Engineer: What are we working with, and how does the starting design sit on its target?

Analyst: The target is a DUF4760 domain-containing protein from Hyphomicrobiales, possibly one domain of a longer chain. The binder is a minibinder of 64 residues. Every structure and binding outcome we discuss is the output of a structure prediction model, not a laboratory measurement. For the starting design, the model finds no placement on the target that it trusts, so there are no contacts to read yet.

Engineer: For reference, here are the two chains.

Target sequence: MSAIGVTATVFWSARIARRRATLDLLLNEQTNETAVSERTRFIDLKKKGDLGPWATTQNENAPELEALRATLNRYELVAIGIKDGIIDGNLYKRYCRTTFVKDWLAVKPFVVQLRATHKVPTFYSELEALAKAWANKEEKPHV

Starting binder sequence: MAAFLKSGSPSAKRYKKFAKKLAKKVKKDPDQSGDAPLDELVAENGLTPEEKQIIGYALIKALA

A model of the two together, with the target as the first chain:
């Protein structure tokens, strides 16, 4: 195999590996018992309404707060991974754009309060930036 | 799940048909993604969480 052939194979192999890793991430969210349980708990939490008060709760070990943090931490890592080219942003967007943006809108009161309470304006900033980039016309005023 | 979806059973054909329908919706509308229409389809047809997982798997594969 020539030096040109090895280079091309490595380049396409890396691209395929990135797409494969992104598919595996998405499929794991659909099938992994812990991920499905966390998603279900987060959805139930959203249905109860206003998430802002969770930023100052004294029940720091509440399962609801754990699900909220797990969701936010996962989205922040996804946003970082897309920015750094580790995750295929186009593929992730095609499945997750609507949920990603809508979940940001639901958690924004929590994040704003969390930043204010801890005086850390950068909490979940990568998640926020990605949600703003992916928002459609109707969503943009609210992200 | 891949083996089941390739089995050709009536259930597998039904789930693949749902996934193809959803994939078409996503491809037609640049603001659409697969997750929200999947949730709508699940609610409209009274599907179980397991059925949602199978259709979601097929949809993610179709969008790749």
């Amino acid at each position: 195999m020539s030096a040109i052939g090895v280079t091309a194979t490595v380049f396409w192999s890396a691209r395929i590996a990135r797409r494969r890793a992104t598919l595996d991430l998405l499929l794991n969210e659909q099938t992994n018992e812990t991920a499905v349980s966390e998603r279900t708990r987060f959805i139930d939490l959203k249905k109860k309404g206003d998430l802002g008060p969770w930023a100052t709760t004294q029940n720091e070990n509440a399962p609801e707060l754990e699900a909220l943090r797990a969701t936010l931490n996962r989205y922040e890592l996804v946003a970082i991974g897309i920015k750094d080219g580790i995750i295929d942003g186009n593929l992730y967007k095609r499945y997750c754009r609507t949920t990603f943006v809508k979940d940001w809108l639901a958690v924004k009161p929590f994040v704003v309060q969390l930043r204010a309470t801890h005086k850390v304006p950068t909490f979940y900033s990568e998640l926020e930036a990605l949600a703003k980039a992916w928002a459609n016309k109707e969503e943009k005023p609210h992200v | 799940m891949a083996a089941f979806l390739k089995s050709g059973s009536p259930s597998a054909k039904r789930y693949k048909k749902f996934a193809k329908k959803l994939a078409k919706k996503v491809k037609k509308d640049p603001d659409q993604s697969g997750d929200a229409p999947l949730d709508e389809l699940v609610a409209e047809n009274g599907l179980t969480p397991e059925e949602k997982q199978i259709i979601g798997y097929a949809l993610i594969k179709a969008l790749a």

Engineer: The first step is G34S/Y57M. Gly34 opens the binder's helix 3 and gains a small hydroxyl side chain; Tyr57, in helix 4, swaps its ring for a flexible methionine. Is the pair likely to be harmful to binding?

Analyst: Yes, likely harmful: the prediction is worse than for the start, which remains the current lead. Neither version has a trusted placement, so contacts can't explain the drop, and the step can't say which change matters.

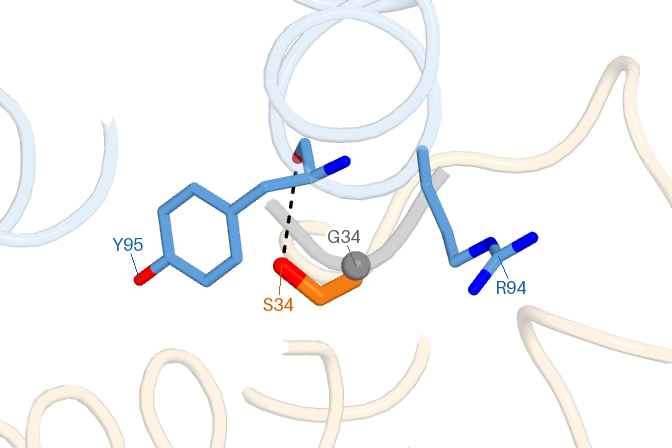
Close-up of G34S near the target's Arg94 and Tyr95, with the old side chain in gray, the new one in orange and target residues in blue. Dashes in these pictures mark polar contacts in a single prediction; a bond that most other predictions lack is treated as absent in the text.

Engineer: Next is D35Y/I60V. Asp35 in helix 3 trades a negative charge for a large aromatic ring, and Ile60 in helix 4 becomes the slightly smaller valine. Does this variant outperform the current lead?

Analyst: No, it is predicted to underperform, so the start stays in place. Again there is no reliable pose on either side of the comparison, and the two changes can't be separated.

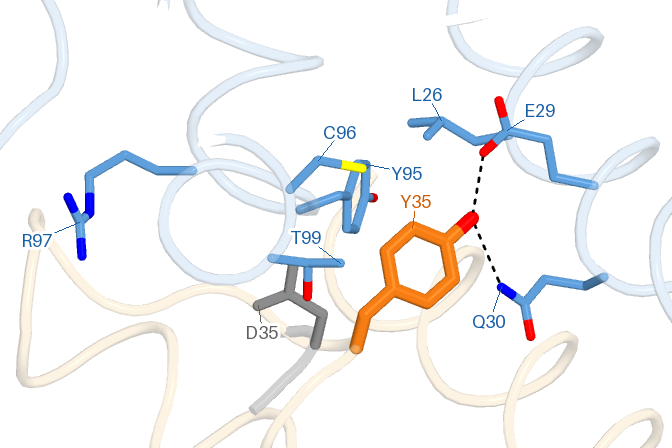
Close-up of D35Y, with target residues including Tyr95, Cys96 and Thr99 drawn.

Engineer: Then Q32L, alone. Gln32 is in the loop before helix 3, and leucine replaces its polar amide with a greasy side chain. Could that boost binding?

Analyst: Binding is expected to stay about level, and the current lead is kept. With no dependable pose, all we can say is that losing this amide makes little predicted difference here.

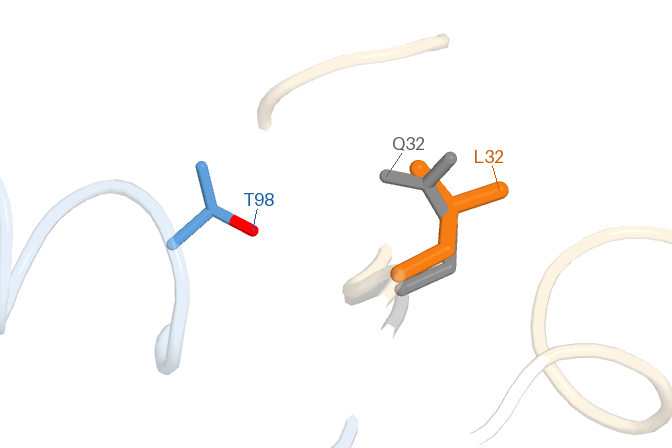
Close-up of Q32L, with the target's Thr98 drawn.

Engineer: A36S adds one hydroxyl to a small alanine in helix 3. Does the variant gain or lose affinity?

Analyst: It loses affinity, by prediction, and is not carried forward. The pose is still too uncertain to show why so small a change would count.

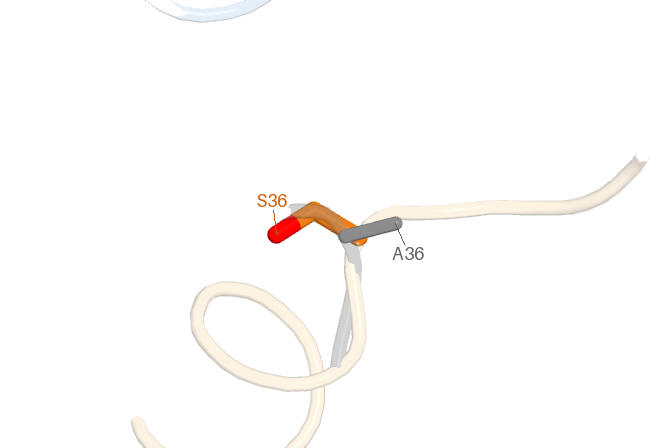
Close-up of A36S, with the old binder laid onto the new pose and no target residue close enough to draw.

Engineer: K61L/A62L puts two leucines side by side near the end of helix 4, replacing a charged lysine and a small alanine. Is this variant predicted to bind more strongly?

Analyst: Yes, it appears to bind more strongly, and it becomes the current lead. It also gains a placement the model trusts. Leu61 now rests against the target's Leu23, a plausible match of greasy surfaces, while Leu62 has no lasting contact with the target. The changes came together, so neither can claim the gain.

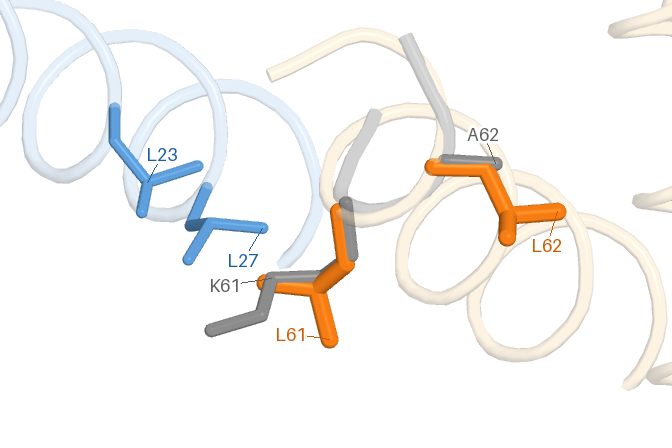
Close-up of K61L/A62L, with the target's Leu23 and Leu27 drawn.

Engineer: Now that there is a pose, D31W. Asp31 is in the loop before helix 3. Does tryptophan there improve recognition of the target?

Analyst: No, recognition is predicted to worsen, and the lead is unchanged. Asp31's backbone hydrogen-bonds to the target's Arg97, and the residue also sits against Asn136. With Trp31 the trusted pose is gone. One likely factor is the loss of a negative charge beside an arginine.

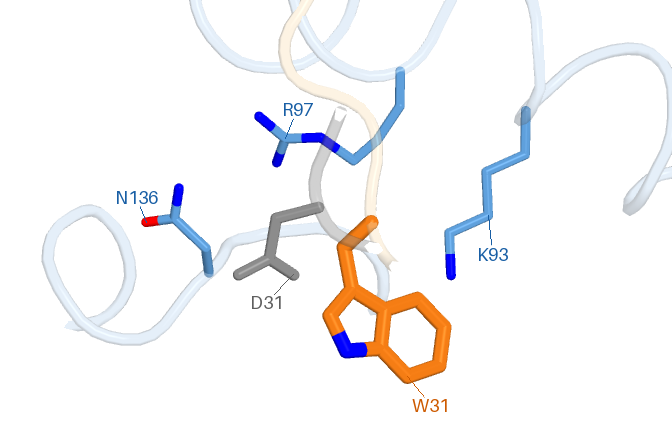
Close-up of D31W, laid onto the earlier design's pose, with the target's Lys93, Arg97 and Asn136 drawn.

Engineer: R14K, in helix 2, keeps the positive charge on a different side chain. Is it likely to be harmful?

Analyst: No, likely neutral: the prediction is about the same, and the current lead stays. Neither Arg14 nor Lys14 holds any steady contact with the target, so a swap that preserves charge has little to disturb.

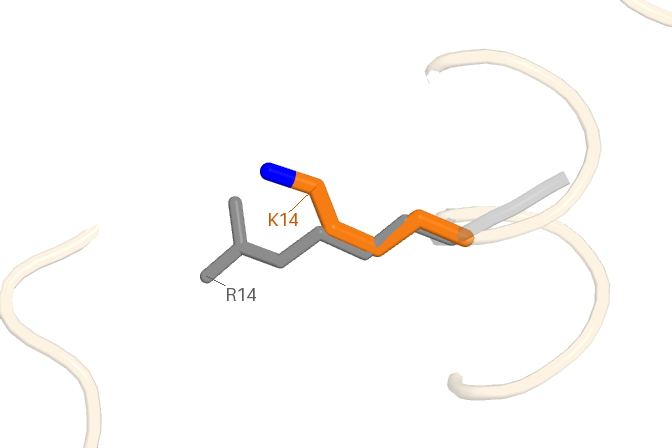
Close-up of R14K, with no target residue close enough to draw.

Engineer: D31V/I60V/L63F changes the loop and two greasy positions in helix 4 at once. Does it outperform the current lead?

Analyst: No, it is predicted to do far worse, and it is dropped. In the lead, Ile60 lies against the target's Leu26, Leu27, Gln30 and Tyr95. Leu63 packs against Arg94 and Tyr95, and its backbone hydrogen-bonds to Arg94. Those contacts, and Asp31's, all disappear along with the reliable pose. The blame can't be divided among the three.

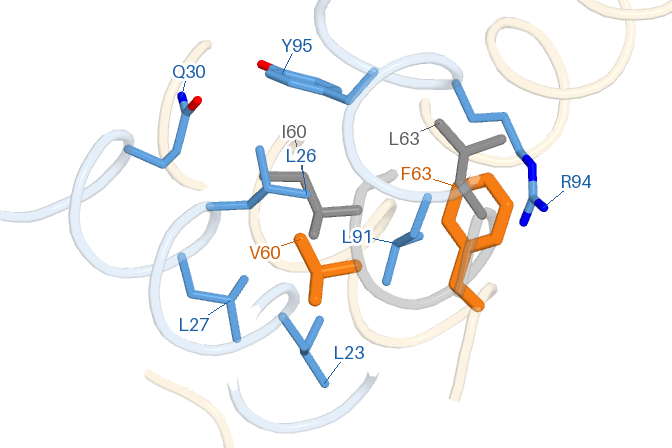
Close-up of I60V and L63F, laid onto the earlier design's pose, with target residues including Leu26, Leu27, Arg94 and Tyr95 drawn.

Engineer: Back to loop residue 32, with Q32R this time, which adds a positive charge. Could it boost binding?

Analyst: No, it is expected to reduce binding, and the lead holds. Gln32 only grazes the target's Arg94 and Thr98; Arg32 grazes Thr98 alone. The neighboring Ser33 gains a backbone hydrogen bond to Thr98, but the prediction still falls. Repulsion between the new charge and nearby Arg94 is a reasonable suspicion.

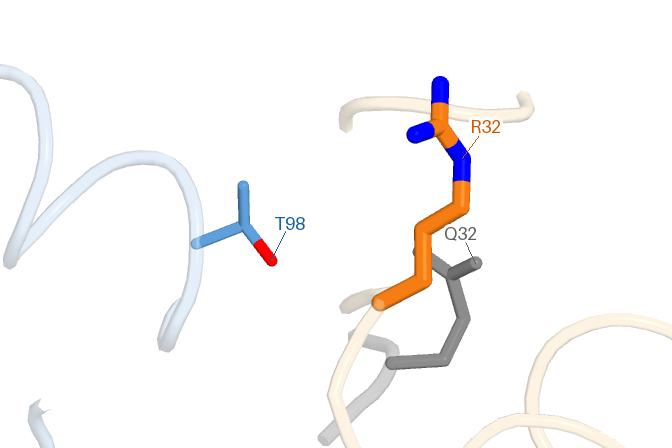
Close-up of Q32R, with the target's Thr98 drawn.

Engineer: A36H/Q53D/I60N touches helix 3 once and helix 4 twice. Does it gain or lose affinity relative to the current lead?

Analyst: It is predicted to lose a great deal, so nothing changes in the lead. Ala36 packs against the target's Thr98, Gln53's side chain hydrogen-bonds to the backbone of Gln30, and Ile60 covers its mostly greasy patch. None of this survives in a pose the model trusts. Polar Asn60 probably suits the leucines poorly, but the step doesn't isolate it.

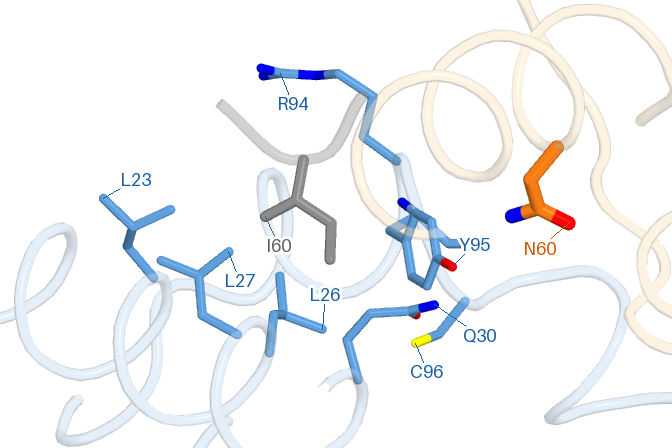
Close-up of I60N, laid onto the earlier design's pose, with target residues including Leu26, Leu27, Gln30 and Tyr95 drawn.

Engineer: D35Y comes back, now without a partner. Is this variant predicted to bind more strongly?

Analyst: No, it appears to bind far more weakly, and the lead stays. Asp35 shares a backbone-to-backbone hydrogen bond with the target's Tyr95, packs against Tyr95, Cys96 and Thr99, and uses its side chain to hydrogen-bond to Thr99. With tyrosine, the confident pose vanishes. The ring is probably too bulky for a spot filled by a compact, charged residue.

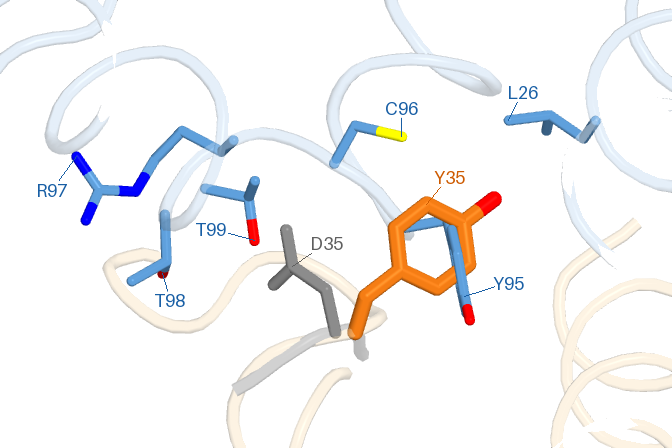
Close-up of D35Y on the current lead, laid onto the earlier design's pose, with target residues including Tyr95, Cys96 and Thr99 drawn.

Engineer: Y57F removes just one hydroxyl from a helix 4 ring. Does it improve recognition?

Analyst: No, recognition is predicted to worsen, and the change is not kept. Tyr57 packs against the target's Leu27, and Phe57 has no trusted placement. Phenylalanine could also pack on a leucine, and no hydrogen bond from Tyr57 to the target is seen, so the contacts leave this result unexplained.

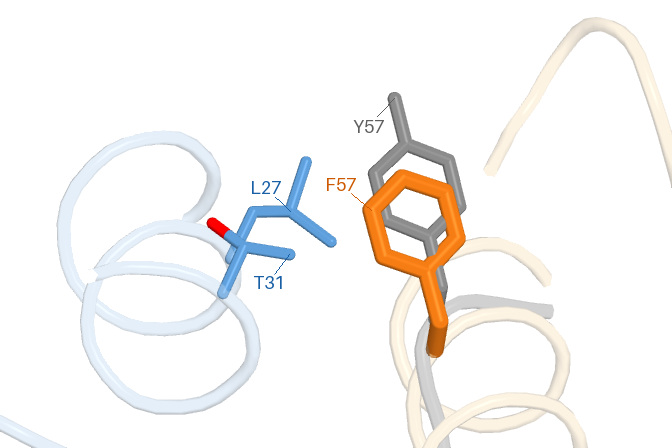
Close-up of Y57F, with the target's Leu27 and Thr31 drawn.

Engineer: P37D replaces a rigid proline in helix 3 with a negatively charged residue. Is it likely to be harmful?

Analyst: No, likely beneficial, and by a large margin: this is the new current lead. Yet neither Pro37 nor Asp37 steadily touches the target, and some contacts are even lost. Ser33 gives up its packing on Tyr95 and its side-chain bond to Arg97's backbone, and Asp35 its side-chain bond to Thr99's backbone. The contacts don't account for the gain; a longer-range pull between the new charge and the target's arginines is only a possibility.

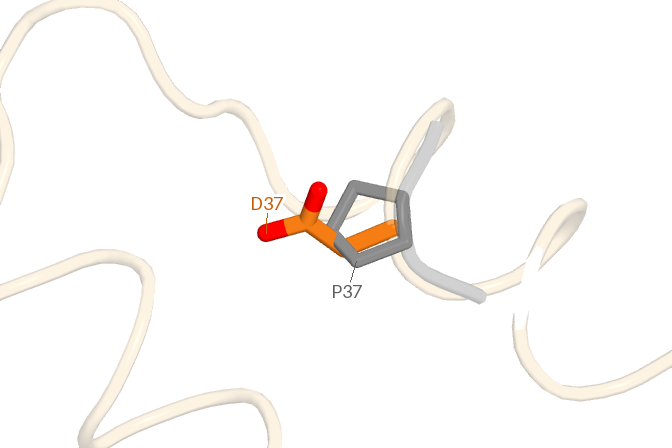
Close-up of P37D, with no target residue close enough to draw.

Engineer: G56A adds a single methyl group in helix 4. Does this variant outperform the current lead?

Analyst: Yes, it is predicted to outperform it, and it takes over as lead. Gly56 only brushed the target's Gln30 and Tyr95, whereas Ala56 packs against Gln30, perhaps because it offers a little more surface. Ser33 regains packing on Tyr95, adds Cys96, and hydrogen-bonds through its side chain to Tyr95's backbone. In exchange, backbone bonds from Gly34 to Tyr95 and from Lys52 to Gln30 are lost.

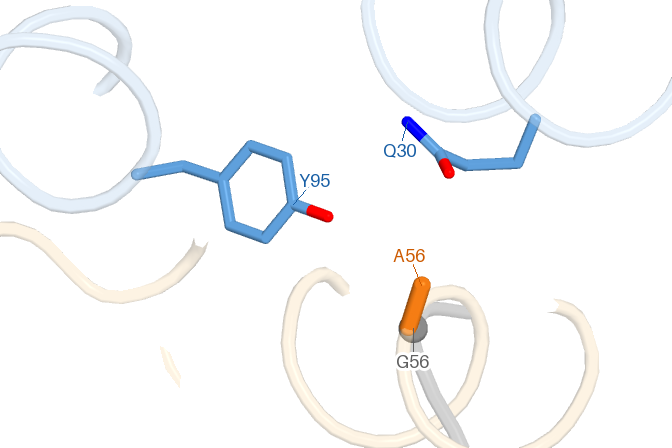
Close-up of G56A, with the target's Gln30 and Tyr95 drawn.

Engineer: Q32K/A36I/L63Q brings a charge to the loop, bulk to helix 3 and polarity to the end of helix 4. Could it boost binding?

Analyst: No, binding is expected to drop sharply, and the lead is retained. Gln32 contributes only a light touch on Thr98, but Ala36 packs on that same threonine, and Leu63 covers Arg94 and Tyr95 while its backbone bonds to Arg94. The trusted pose goes, and the three changes can't be told apart.

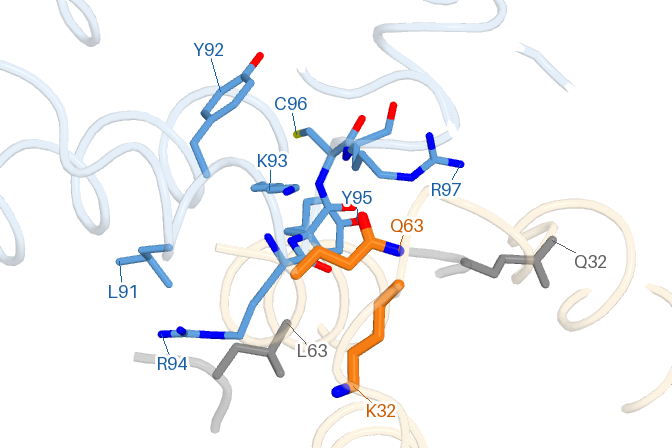
Close-up of L63Q and Q32K, laid onto the earlier design's pose, with target residues including Arg94, Tyr95 and Arg97 drawn.

Engineer: S33V/A64L makes two positions greasier, one in the loop before helix 3 and one at the binder's last residue. Is affinity gained or lost?

Analyst: Lost, and heavily, according to the prediction; the lead stands. Ser33's side chain hydrogen-bonds to the backbones of Tyr95, Arg97 and Thr98. Valine's side chain cannot form such bonds, which probably hurts. Ala64 matters as well, with a backbone bond to Arg19 and packing on Leu23 and Leu91, so the fault may be shared.

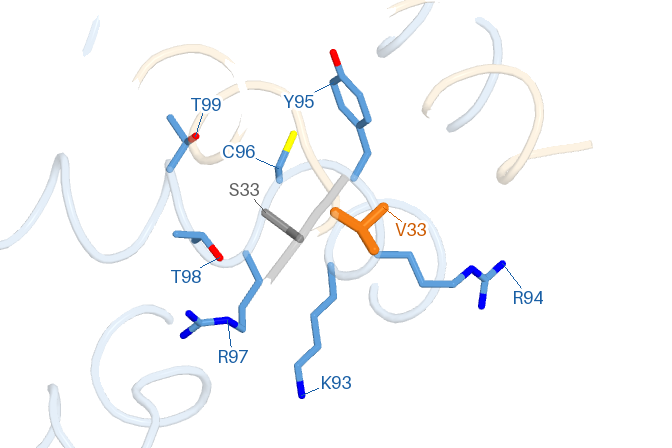
Close-up of S33V, laid onto the earlier design's pose, with target residues including Tyr95, Arg97 and Thr98 drawn.

Engineer: A56G/L61K/A64N returns residues 56 and 61 to their starting identities and puts a polar asparagine at the end of the chain. Is it predicted to bind more strongly?

Analyst: Yes, it appears to bind more strongly, and it becomes the current lead. Asn64 keeps alanine's contacts and adds a hydrogen bond to Arg19, as a polar side chain can. Lys61 packs on both Leu23 and Leu27, where Leu61 reached only Leu23. Gly56 is back to brushing Gln30 and Tyr95. Elsewhere, Met1 reaches Thr31 and Lys52's backbone bonds to Gln30 again, while Gln53 lets go of Gln30. No single change can be credited.

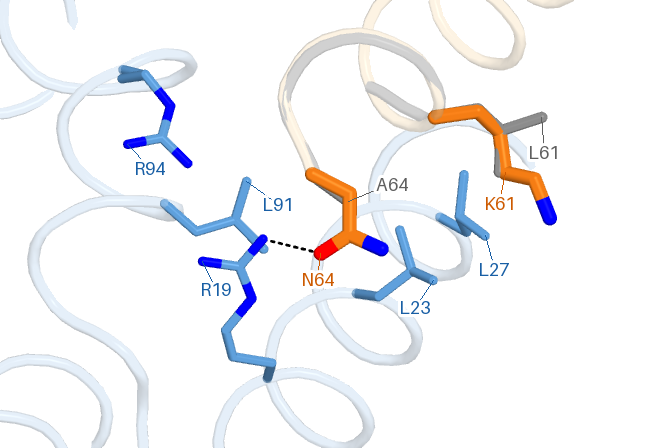
Close-up of A64N and L61K, with target residues including Arg19, Leu23 and Leu27 drawn.

Engineer: L59R places a positive charge where helix 4 has a greasy leucine. Does it improve recognition?

Analyst: No, recognition is predicted to be far worse, and the change is rejected. Leu59 packs against the target's Tyr95; Arg59 has no reliable placement. Trading a greasy side chain for a charged one probably spoils that packing.

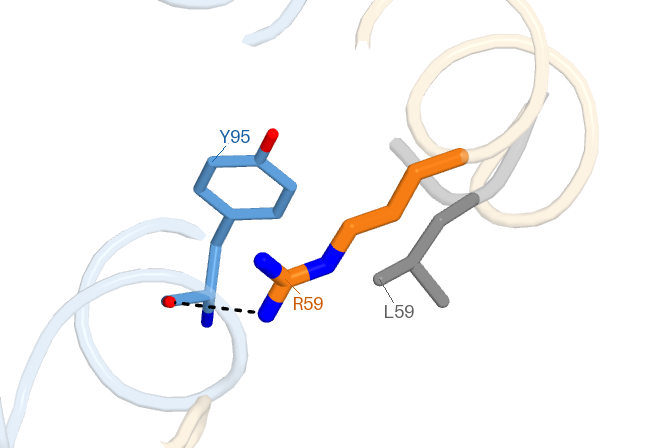
Close-up of L59R, with the target's Tyr95 drawn.

Engineer: N64E swaps the terminal asparagine for a negatively charged residue, close to the target's Arg19. Is it likely to be harmful?

Analyst: Yes, likely harmful, so the lead is unchanged. Opposite charges might seem a good match, but Glu64 merely skims Arg19, Leu91 and Arg94, losing asparagine's hydrogen bonds and its packing on Leu23 and Leu91. Met1, Asp35 and Lys52 each lose a contact too, although Gln53 recovers its bond to Gln30's backbone. The extra charge apparently doesn't make up for the poorer fit.

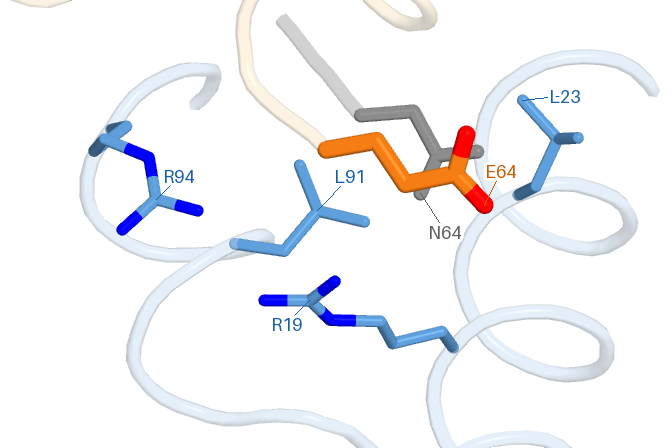
Close-up of N64E, with the target's Arg19, Leu23, Leu91 and Arg94 drawn.

Engineer: Which design finishes as the overall best?

Analyst: The one from the A56G/L61K/A64N step. It differs from the start by P37D, A62L and A64N, and it is predicted to bind far better, in a confident pose.

Final binder sequence: MAAFLKSGSPSAKRYKKFAKKLAKKVKKDPDQSGDADLDELVAENGLTPEEKQIIGYALIKLLN

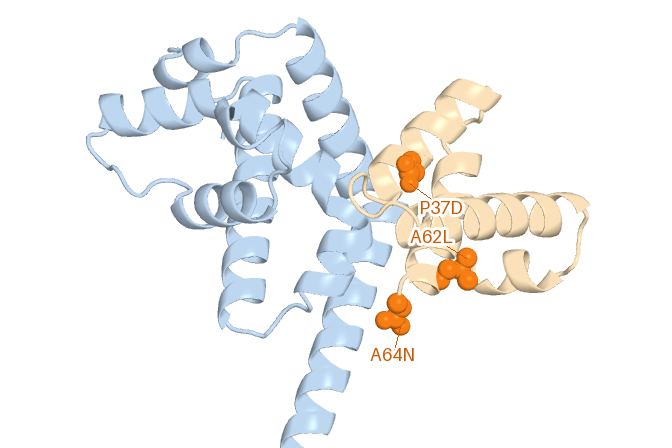
The whole final complex, with the target in pale blue, the binder in pale orange and the side chains that differ from the start as orange spheres.

Engineer: So what does this target want from a binder?

Analyst: The predictions favor two cooperating surfaces. The first runs from the loop into helix 3, along the target's Arg94 to Thr99. They favor a compact, acidic Asp35, the best-supported choice there, since tyrosine alone is far worse. Asp31 also looks worth keeping, as does a small Ala36. Ser33 offers hydrogen bonds that valine's side chain can't, though valine was tried only alongside another change. At residue 32, avoid positive charge: arginine alone does worse, while leucine is neutral in the starting design.

The second surface is helix 4, which covers Leu23, Leu26, Leu27, Gln30 and Tyr95. It favors greasy side chains at Leu59, Ile60 and Leu63, and tyrosine at 57. The case is firmest against a charge at 59; the replacements at 60 and 63 were always tested in groups. Residue 61 tolerates leucine or lysine, both of which pack on Leu23. At the chain's end, asparagine is favored over glutamate beside Arg19.

Engineer: And away from the contacts?

Analyst: Asp37 is strongly favored over proline without touching the target, so contacts alone are an incomplete guide. The broad advice is to keep helix 4 greasy where it meets the leucines and Tyr95, keep the loop and early helix 3 compact and able to hydrogen-bond, and avoid bulk or positive charge there. All of it remains a set of predictions until binding is measured.